Scientist: This site asks a binder to cover greasy helical surface while accommodating the charges and exposed backbone beside it. The target is a putative pre-16S rRNA nuclease from Bacillota.

Target sequence: MVIIAIDYGDKRIGVAKSDPLGLLAHGVTTIEWNSDINRPLDILEGIIDEYKASGIVVGLPLNMDDSEGEKAMQVRTFASMLKERCKLPVILFDERLSTVEAHDIMHMQGKKTGKDKKRVDMVAACVILQSYLDEMNKKKK

Starting minibinder, 67 residues: DIKEIIKYIYEYLKEFKDEYFEAMYALANNEDDDDKEDLKIIIKLLKILLKILEKKLKKLKKIQKEQ

Colleague: The structures and the effects of all substitutions are computed by a predictive model, not measured. Each variant is built on, and compared with, the best so far, which we call the working design.

Scientist: Would Y8N/E19R/I41M be expected to bind weaker than the starting design, or stronger?

Colleague: Weaker, most likely. Originally, binder Y8 hydrogen-bonds to target H26, binder E19 pairs with target R119, and binder I41 touches target V120. Losing the ring or reversing the charge could hurt, but the variant cannot be placed reliably.

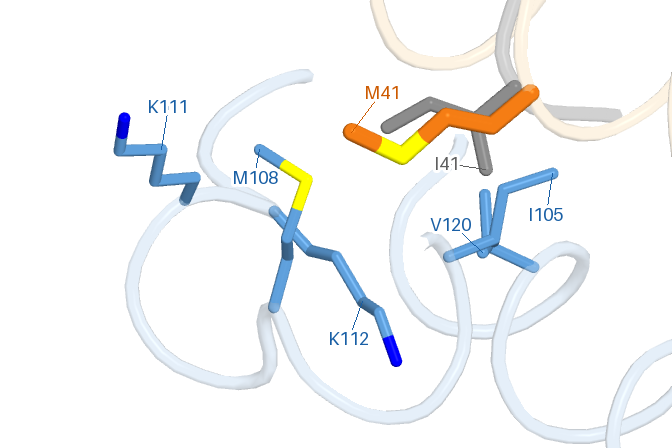
Binder I41M, old side chain gray and new orange, with target I105, M108 and V120 in blue. Dashes in these pictures mark polar contacts in a single prediction; a bond that most other predictions lack is treated as absent in the text.

Scientist: Does Y8D/D34R/I41L make the modelled binder stick better?

Colleague: No, predicted binding is worse. It replaces both the binder's Y8, which rests against target D19 and L24, and its D34, which hydrogen-bonds to target T113. The new arrangement is too uncertain to assign blame.

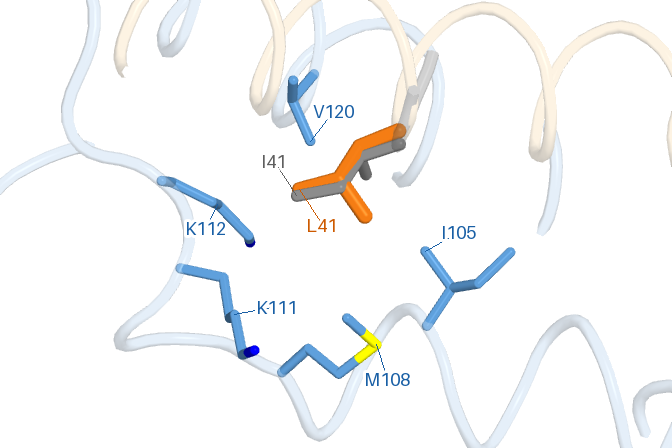
Binder I41L with target I105, M108 and V120.

Scientist: Does D34N/D35Y/I42Y enhance predicted binding?

Colleague: No, it sharply reduces computed binding. The binder's aspartates hydrogen-bond to the target loop at T113 and K115, while its I42 lies against target D116, R119 and V120. Tyrosines might crowd this region, though no dependable structure shows that.

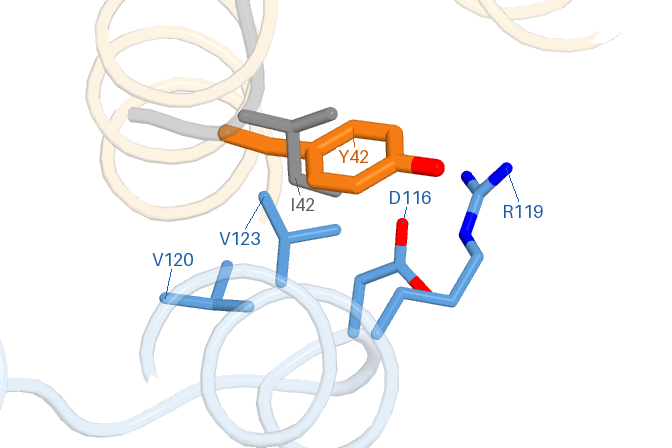
Binder I42Y with target D116, R119 and V120.

Scientist: Would Y12F/D34Y come out weaker or stronger?

Colleague: Weaker, by prediction. Binder Y12 hydrogen-bonds to the backbone of target A25 and H26, and phenylalanine lacks its hydroxyl. The aspartate facing target T113 also goes. Either loss could matter, but the variant's placement is unresolved.

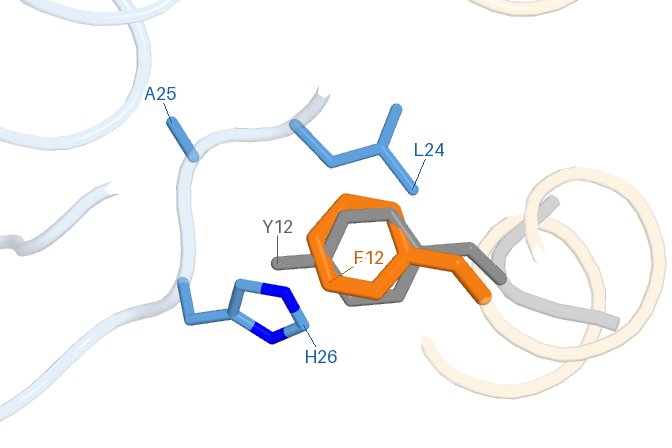
Binder Y12F with target L24, A25 and H26.

Scientist: Does L46V/I48L improve the predicted grip?

Colleague: No, binding is expected to worsen. Binder L46 only grazes target V123, and binder I48 sits against target E101 and A102. Both stay hydrophobic, so shape may matter, although there are no trustworthy new contacts to inspect.

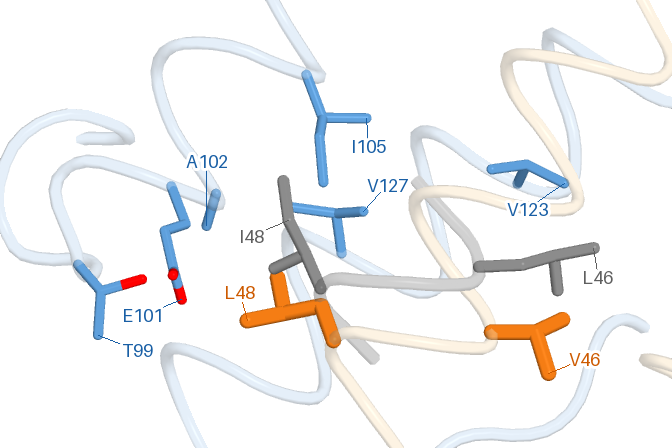
Binder I48L and L46V with target E101, A102 and V123.

Scientist: Does A26R/I52R/K56L enhance modelled binding?

Colleague: Yes, predicted binding improves, and this becomes the working design. Binder R26 forms a salt bridge with target D116, where alanine made no lasting contact, though it also nears the positive target R119. Binder R52 replaces a glancing contact with packing against target Q130, a hydrogen bond to S131 and a salt bridge to D134. It seems to take over the bridge from binder K56, whose replacement just brushes target L23 and L24. No substitution earns the credit alone.

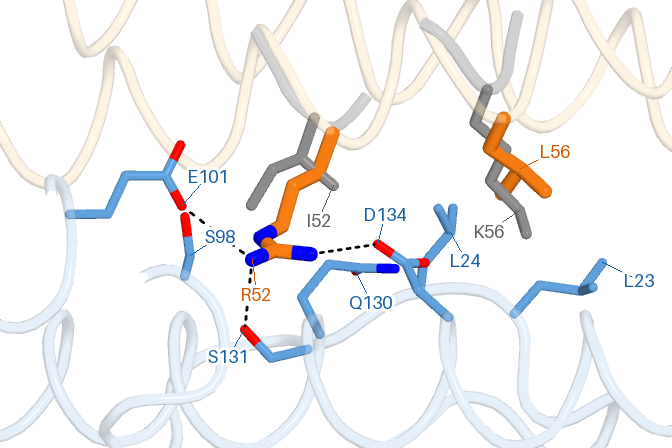
Binder I52R and K56L with target L23, L24, Q130, S131 and D134.

Scientist: Would R26N/L39I/I41V be predicted weaker than that design, or stronger?

Colleague: Weaker, most likely. Binder N26 loses the bridge to target D116, and the smaller V41 keeps target V120 but gives up M108. Both losses plausibly contribute. Binder position 39 skims target D116 either way.

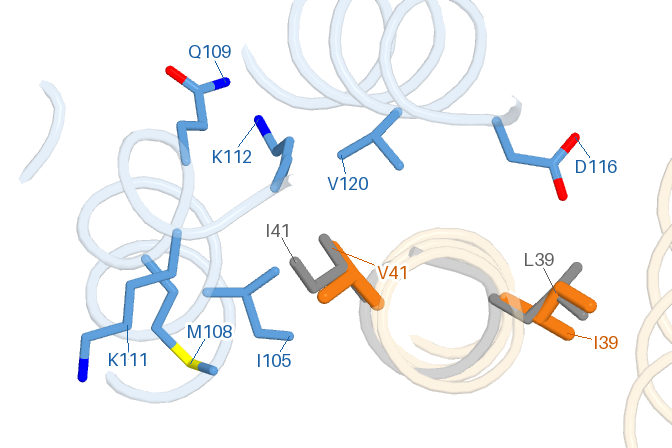
Binder I41V and L39I with target M108, D116 and V120.

Scientist: Does R26Y/D35E/D38Y help the modelled binder stick?

Colleague: No, predicted binding is far worse. Binder D38 hydrogen-bonds to the target backbone at T113, G114, D116 and K117. A compact carboxylate suits such a loop, and tyrosine probably cannot imitate it. However, the binder's R26 bridge goes too, and no reliable complex emerges.

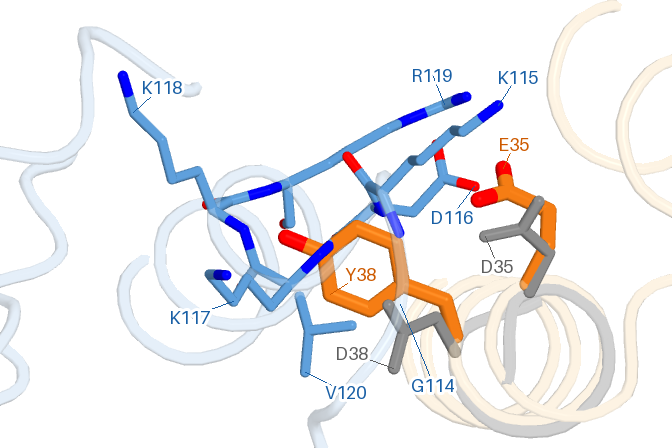
Binder D38Y and D35E, laid onto the earlier design's pose, with target G114, K115, D116 and K117.

Scientist: Does D35E/I41L enhance computed binding?

Colleague: No, predicted binding is essentially unaltered, so the working design stays. Binder E35 trades a backbone hydrogen bond for a salt bridge at target K115, and binder L41 adds target I105. Binder D38 loses its bond to target T113, so gains and losses may cancel.

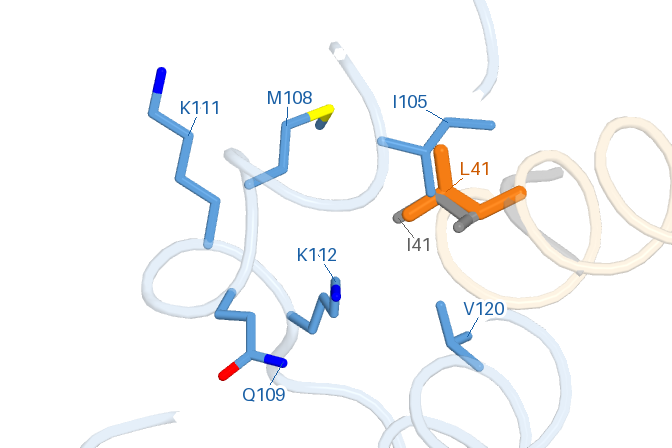
Binder I41L with target I105, M108 and V120.

Scientist: Would E19Y/E37R/L45F come out weaker or stronger?

Colleague: Much weaker, by prediction. Binder Y19 and R37 gain contact with target R119 and K111 respectively, but the latter pair are both positive. Binder F45 keeps target I105, V123 and V127 while losing A124, and binder Y8 leaves target L24. The ring at 45 may fit poorly and shift the binder.

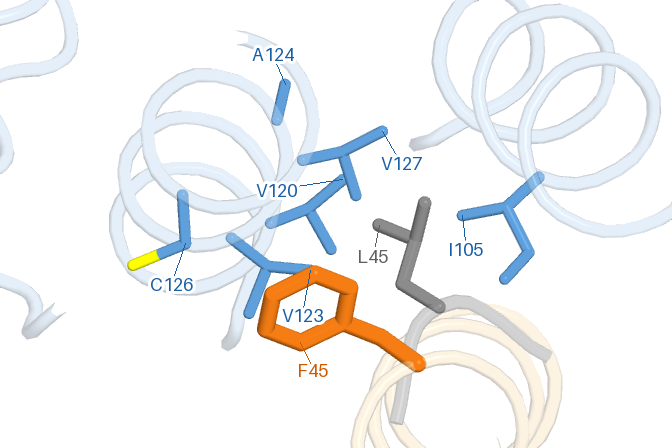
Binder L45F with target I105, V123, A124 and V127.

Scientist: Does I5A/R26Y/L45I tighten the predicted hold?

Colleague: No, expected binding is far worse, with no credible placement. The binder loses the arginine paired with target D116, shortens a residue near target L23, and alters the branching of L45 against the target's hydrophobic patch. Their effects cannot be separated.

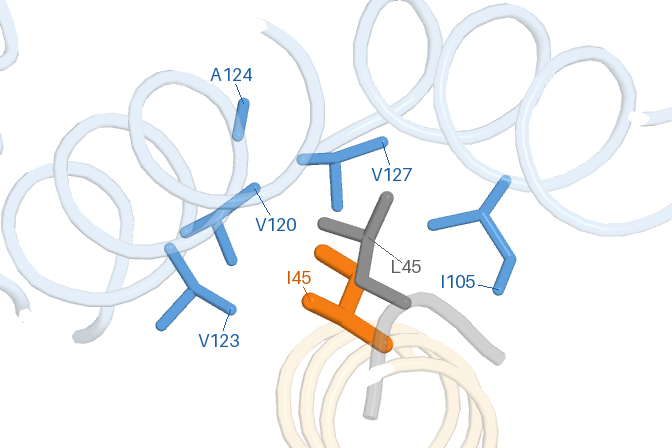
Binder L45I with target I105, V123, A124 and V127.

Scientist: Does Y12W/E19Q enhance predicted binding?

Colleague: No, it reduces modelled binding. Binder W12 still covers target L24, A25 and H26 but lacks the hydrogen bond to the A25 backbone. Binder Q19 loses a faint contact with target R119. Aromatic bulk may be no substitute for a well-placed polar group.

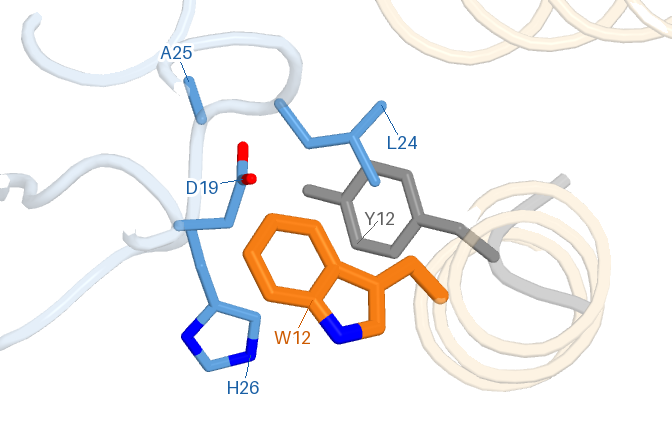
Binder Y12W with target L24, A25 and H26.

Scientist: Would L39M/L45A/L53F be expected to bind weaker or stronger?

Colleague: Probably neither; the predictions are roughly equal, and the working design stays. Binder A45 loses target A124 and V127, binder M39 settles against target D116, and binder F53 keeps target L24. New contacts elsewhere with target K112 may compensate, or position 45 may tolerate shrinking.

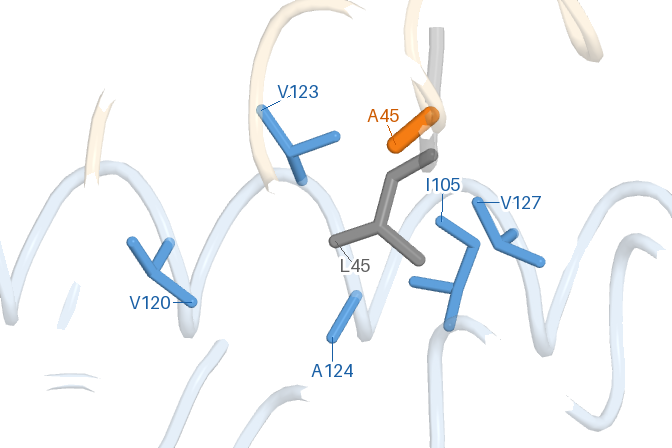
Binder L45A with target I105, V123, A124 and V127.

Scientist: Does Y12Q/I41R/R52K make the modelled binder stick better?

Colleague: No, predicted binding worsens. Binder Q12 hydrogen-bonds to target H26 but loses the ring's packing and the bond to target A25. Binder K52 keeps the bridge to target D134 without bonding to S131. Binder R41 adds target I105, but brings charge to a greasy surface, which may also cost something.

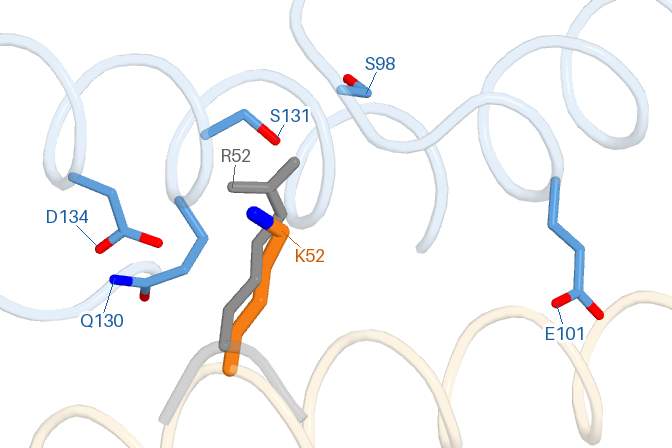
Binder R52K with target Q130, S131 and D134.

Scientist: Does Y12H/I41M enhance computed binding?

Colleague: Yes, the predicted gain is large, and both substitutions join the working design. Binder H12 retains packing with target L24 and H26 and the backbone bond to A25. Binder M41 reaches beyond target M108 and V120 to I105, K111 and K112, plausibly because a flexible, uncharged chain can follow that surface. Binder Y8 also gains a hydrogen bond to target D19. Neither substitution is isolated, and I41M appeared earlier in a losing combination.

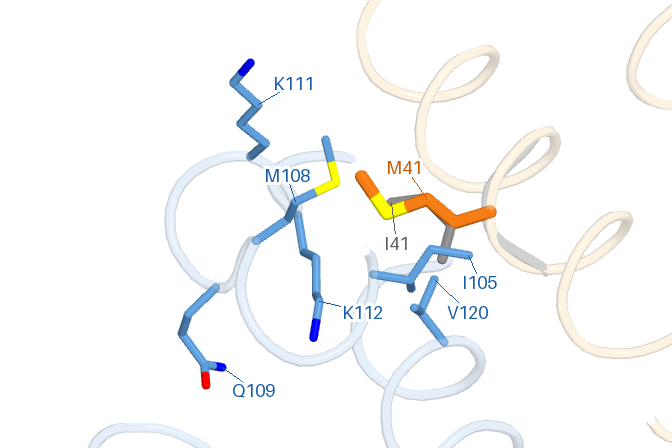
Binder I41M with target I105, M108, K111, K112 and V120.

Scientist: Would I42L/L46F come out weaker or stronger?

Colleague: Stronger, according to the prediction, so both are carried forward. Binder L42 exchanges target D116 for V123 while keeping R119 and V120, and binder F46 keeps contact with target V123. Binder L45 adds target V120. The pair may fit this hydrophobic helix face more closely.

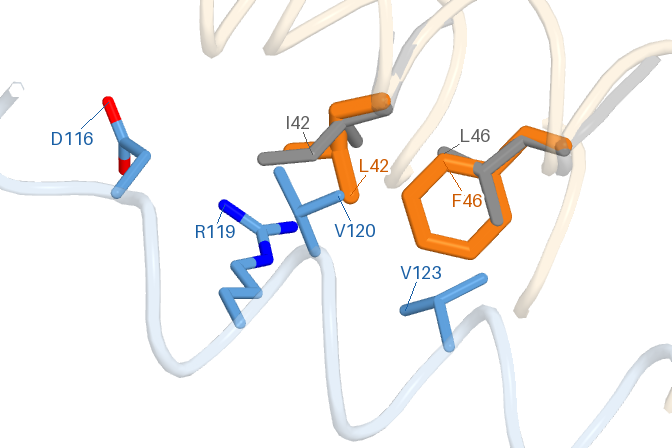
Binder I42L and L46F with target D116, R119, V120 and V123.

Scientist: Does E37F/K59D improve the predicted grip?

Colleague: No, computed binding stays roughly where it was, and neither is kept. Binder F37 gains contact with target K111 and K112, while binder D59 loses a marginal one with target K138. Binder D38 also loses its bond to the target D116 backbone, perhaps offsetting the added packing.

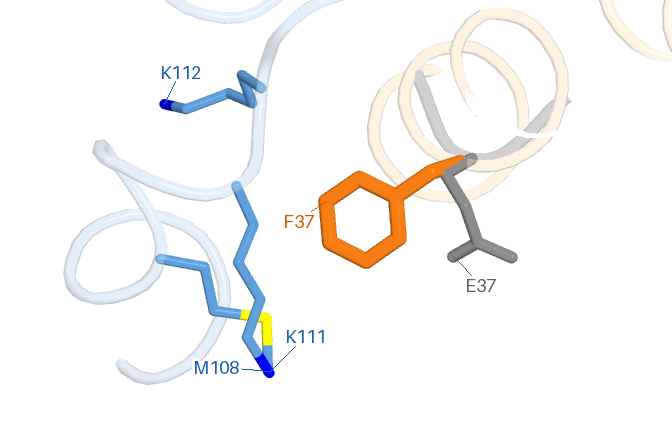
Binder E37F with target M108, K111 and K112.

Scientist: Does I5K/D34G/E37F enhance modelled binding?

Colleague: No, predicted binding falls. Binder F37 again meets target K111 and K112, and binder K5 still touches target L23. But binder G34 loses the hydrogen bond to target T113, and the binder's Y8 and D38 lose bonds to target D19 and D116 respectively. Since E37F was tolerated in another combination, I5K or D34G is the likelier cause, and glycine may also loosen the helix.

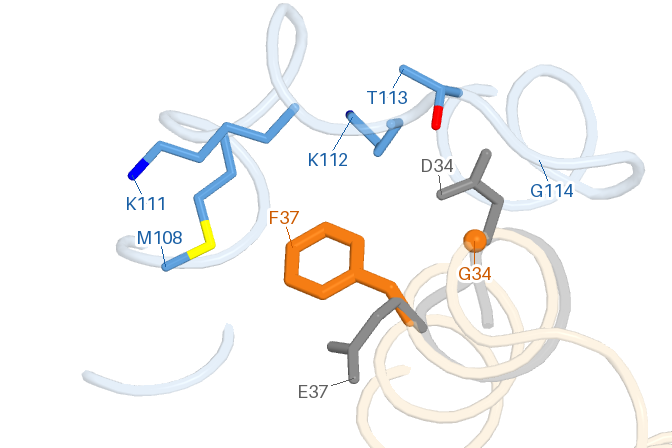
Binder D34G and E37F with target K111, K112, T113 and G114.

Scientist: Which design is best overall?

Colleague: The one carrying Y12H/A26R/I41M/I42L/L46F/I52R/K56L. It has a confidently modelled interface and is predicted to bind far better than the start.

Its sequence: DIKEIIKYIYEHLKEFKDEYFEAMYRLANNEDDDDKEDLKMLIKLFKILLKRLEKLLKKLKKIQKEQ

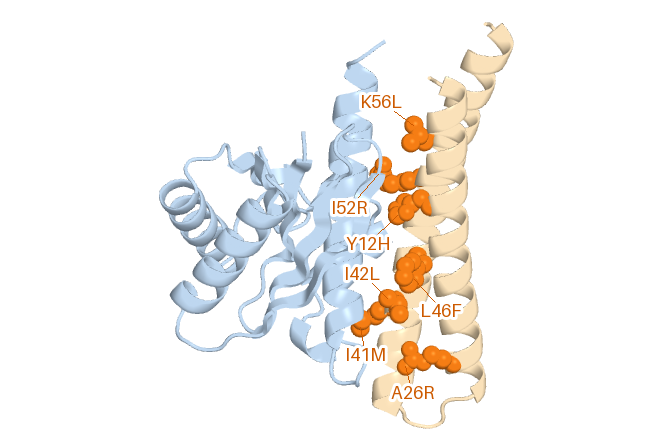
The final complex, with the target pale blue, the binder pale orange and side chains that differ from the start as orange spheres.

Scientist: What does this target want from a binder?

Colleague: The predictions favor a hydrophobic stripe along the binder's second helix, formed by M41, L42, L45, F46, I48 and L49, against target A102, I105, M108, V120, V123 and V127. Flexible methionine suits binder position 41, while 45 keeps leucine but tolerates alanine in one combination. On the first helix, they favor rings that also hydrogen-bond, Y8 and H12, beside target L24, A25 and H26.

Around that core, they favor binder D34, D38 and an acid at 35 against the target loop from T113 to K117, with binder arginines at 26 and 52 facing target D116 and D134.

They disfavor combinations that put tyrosine in place of those acids, remove either arginine, strip the ring or its hydrogen bond from binder positions 8 or 12, or put phenylalanine or isoleucine at 45. Since every variant carries several substitutions, each of these preferences remains an inference.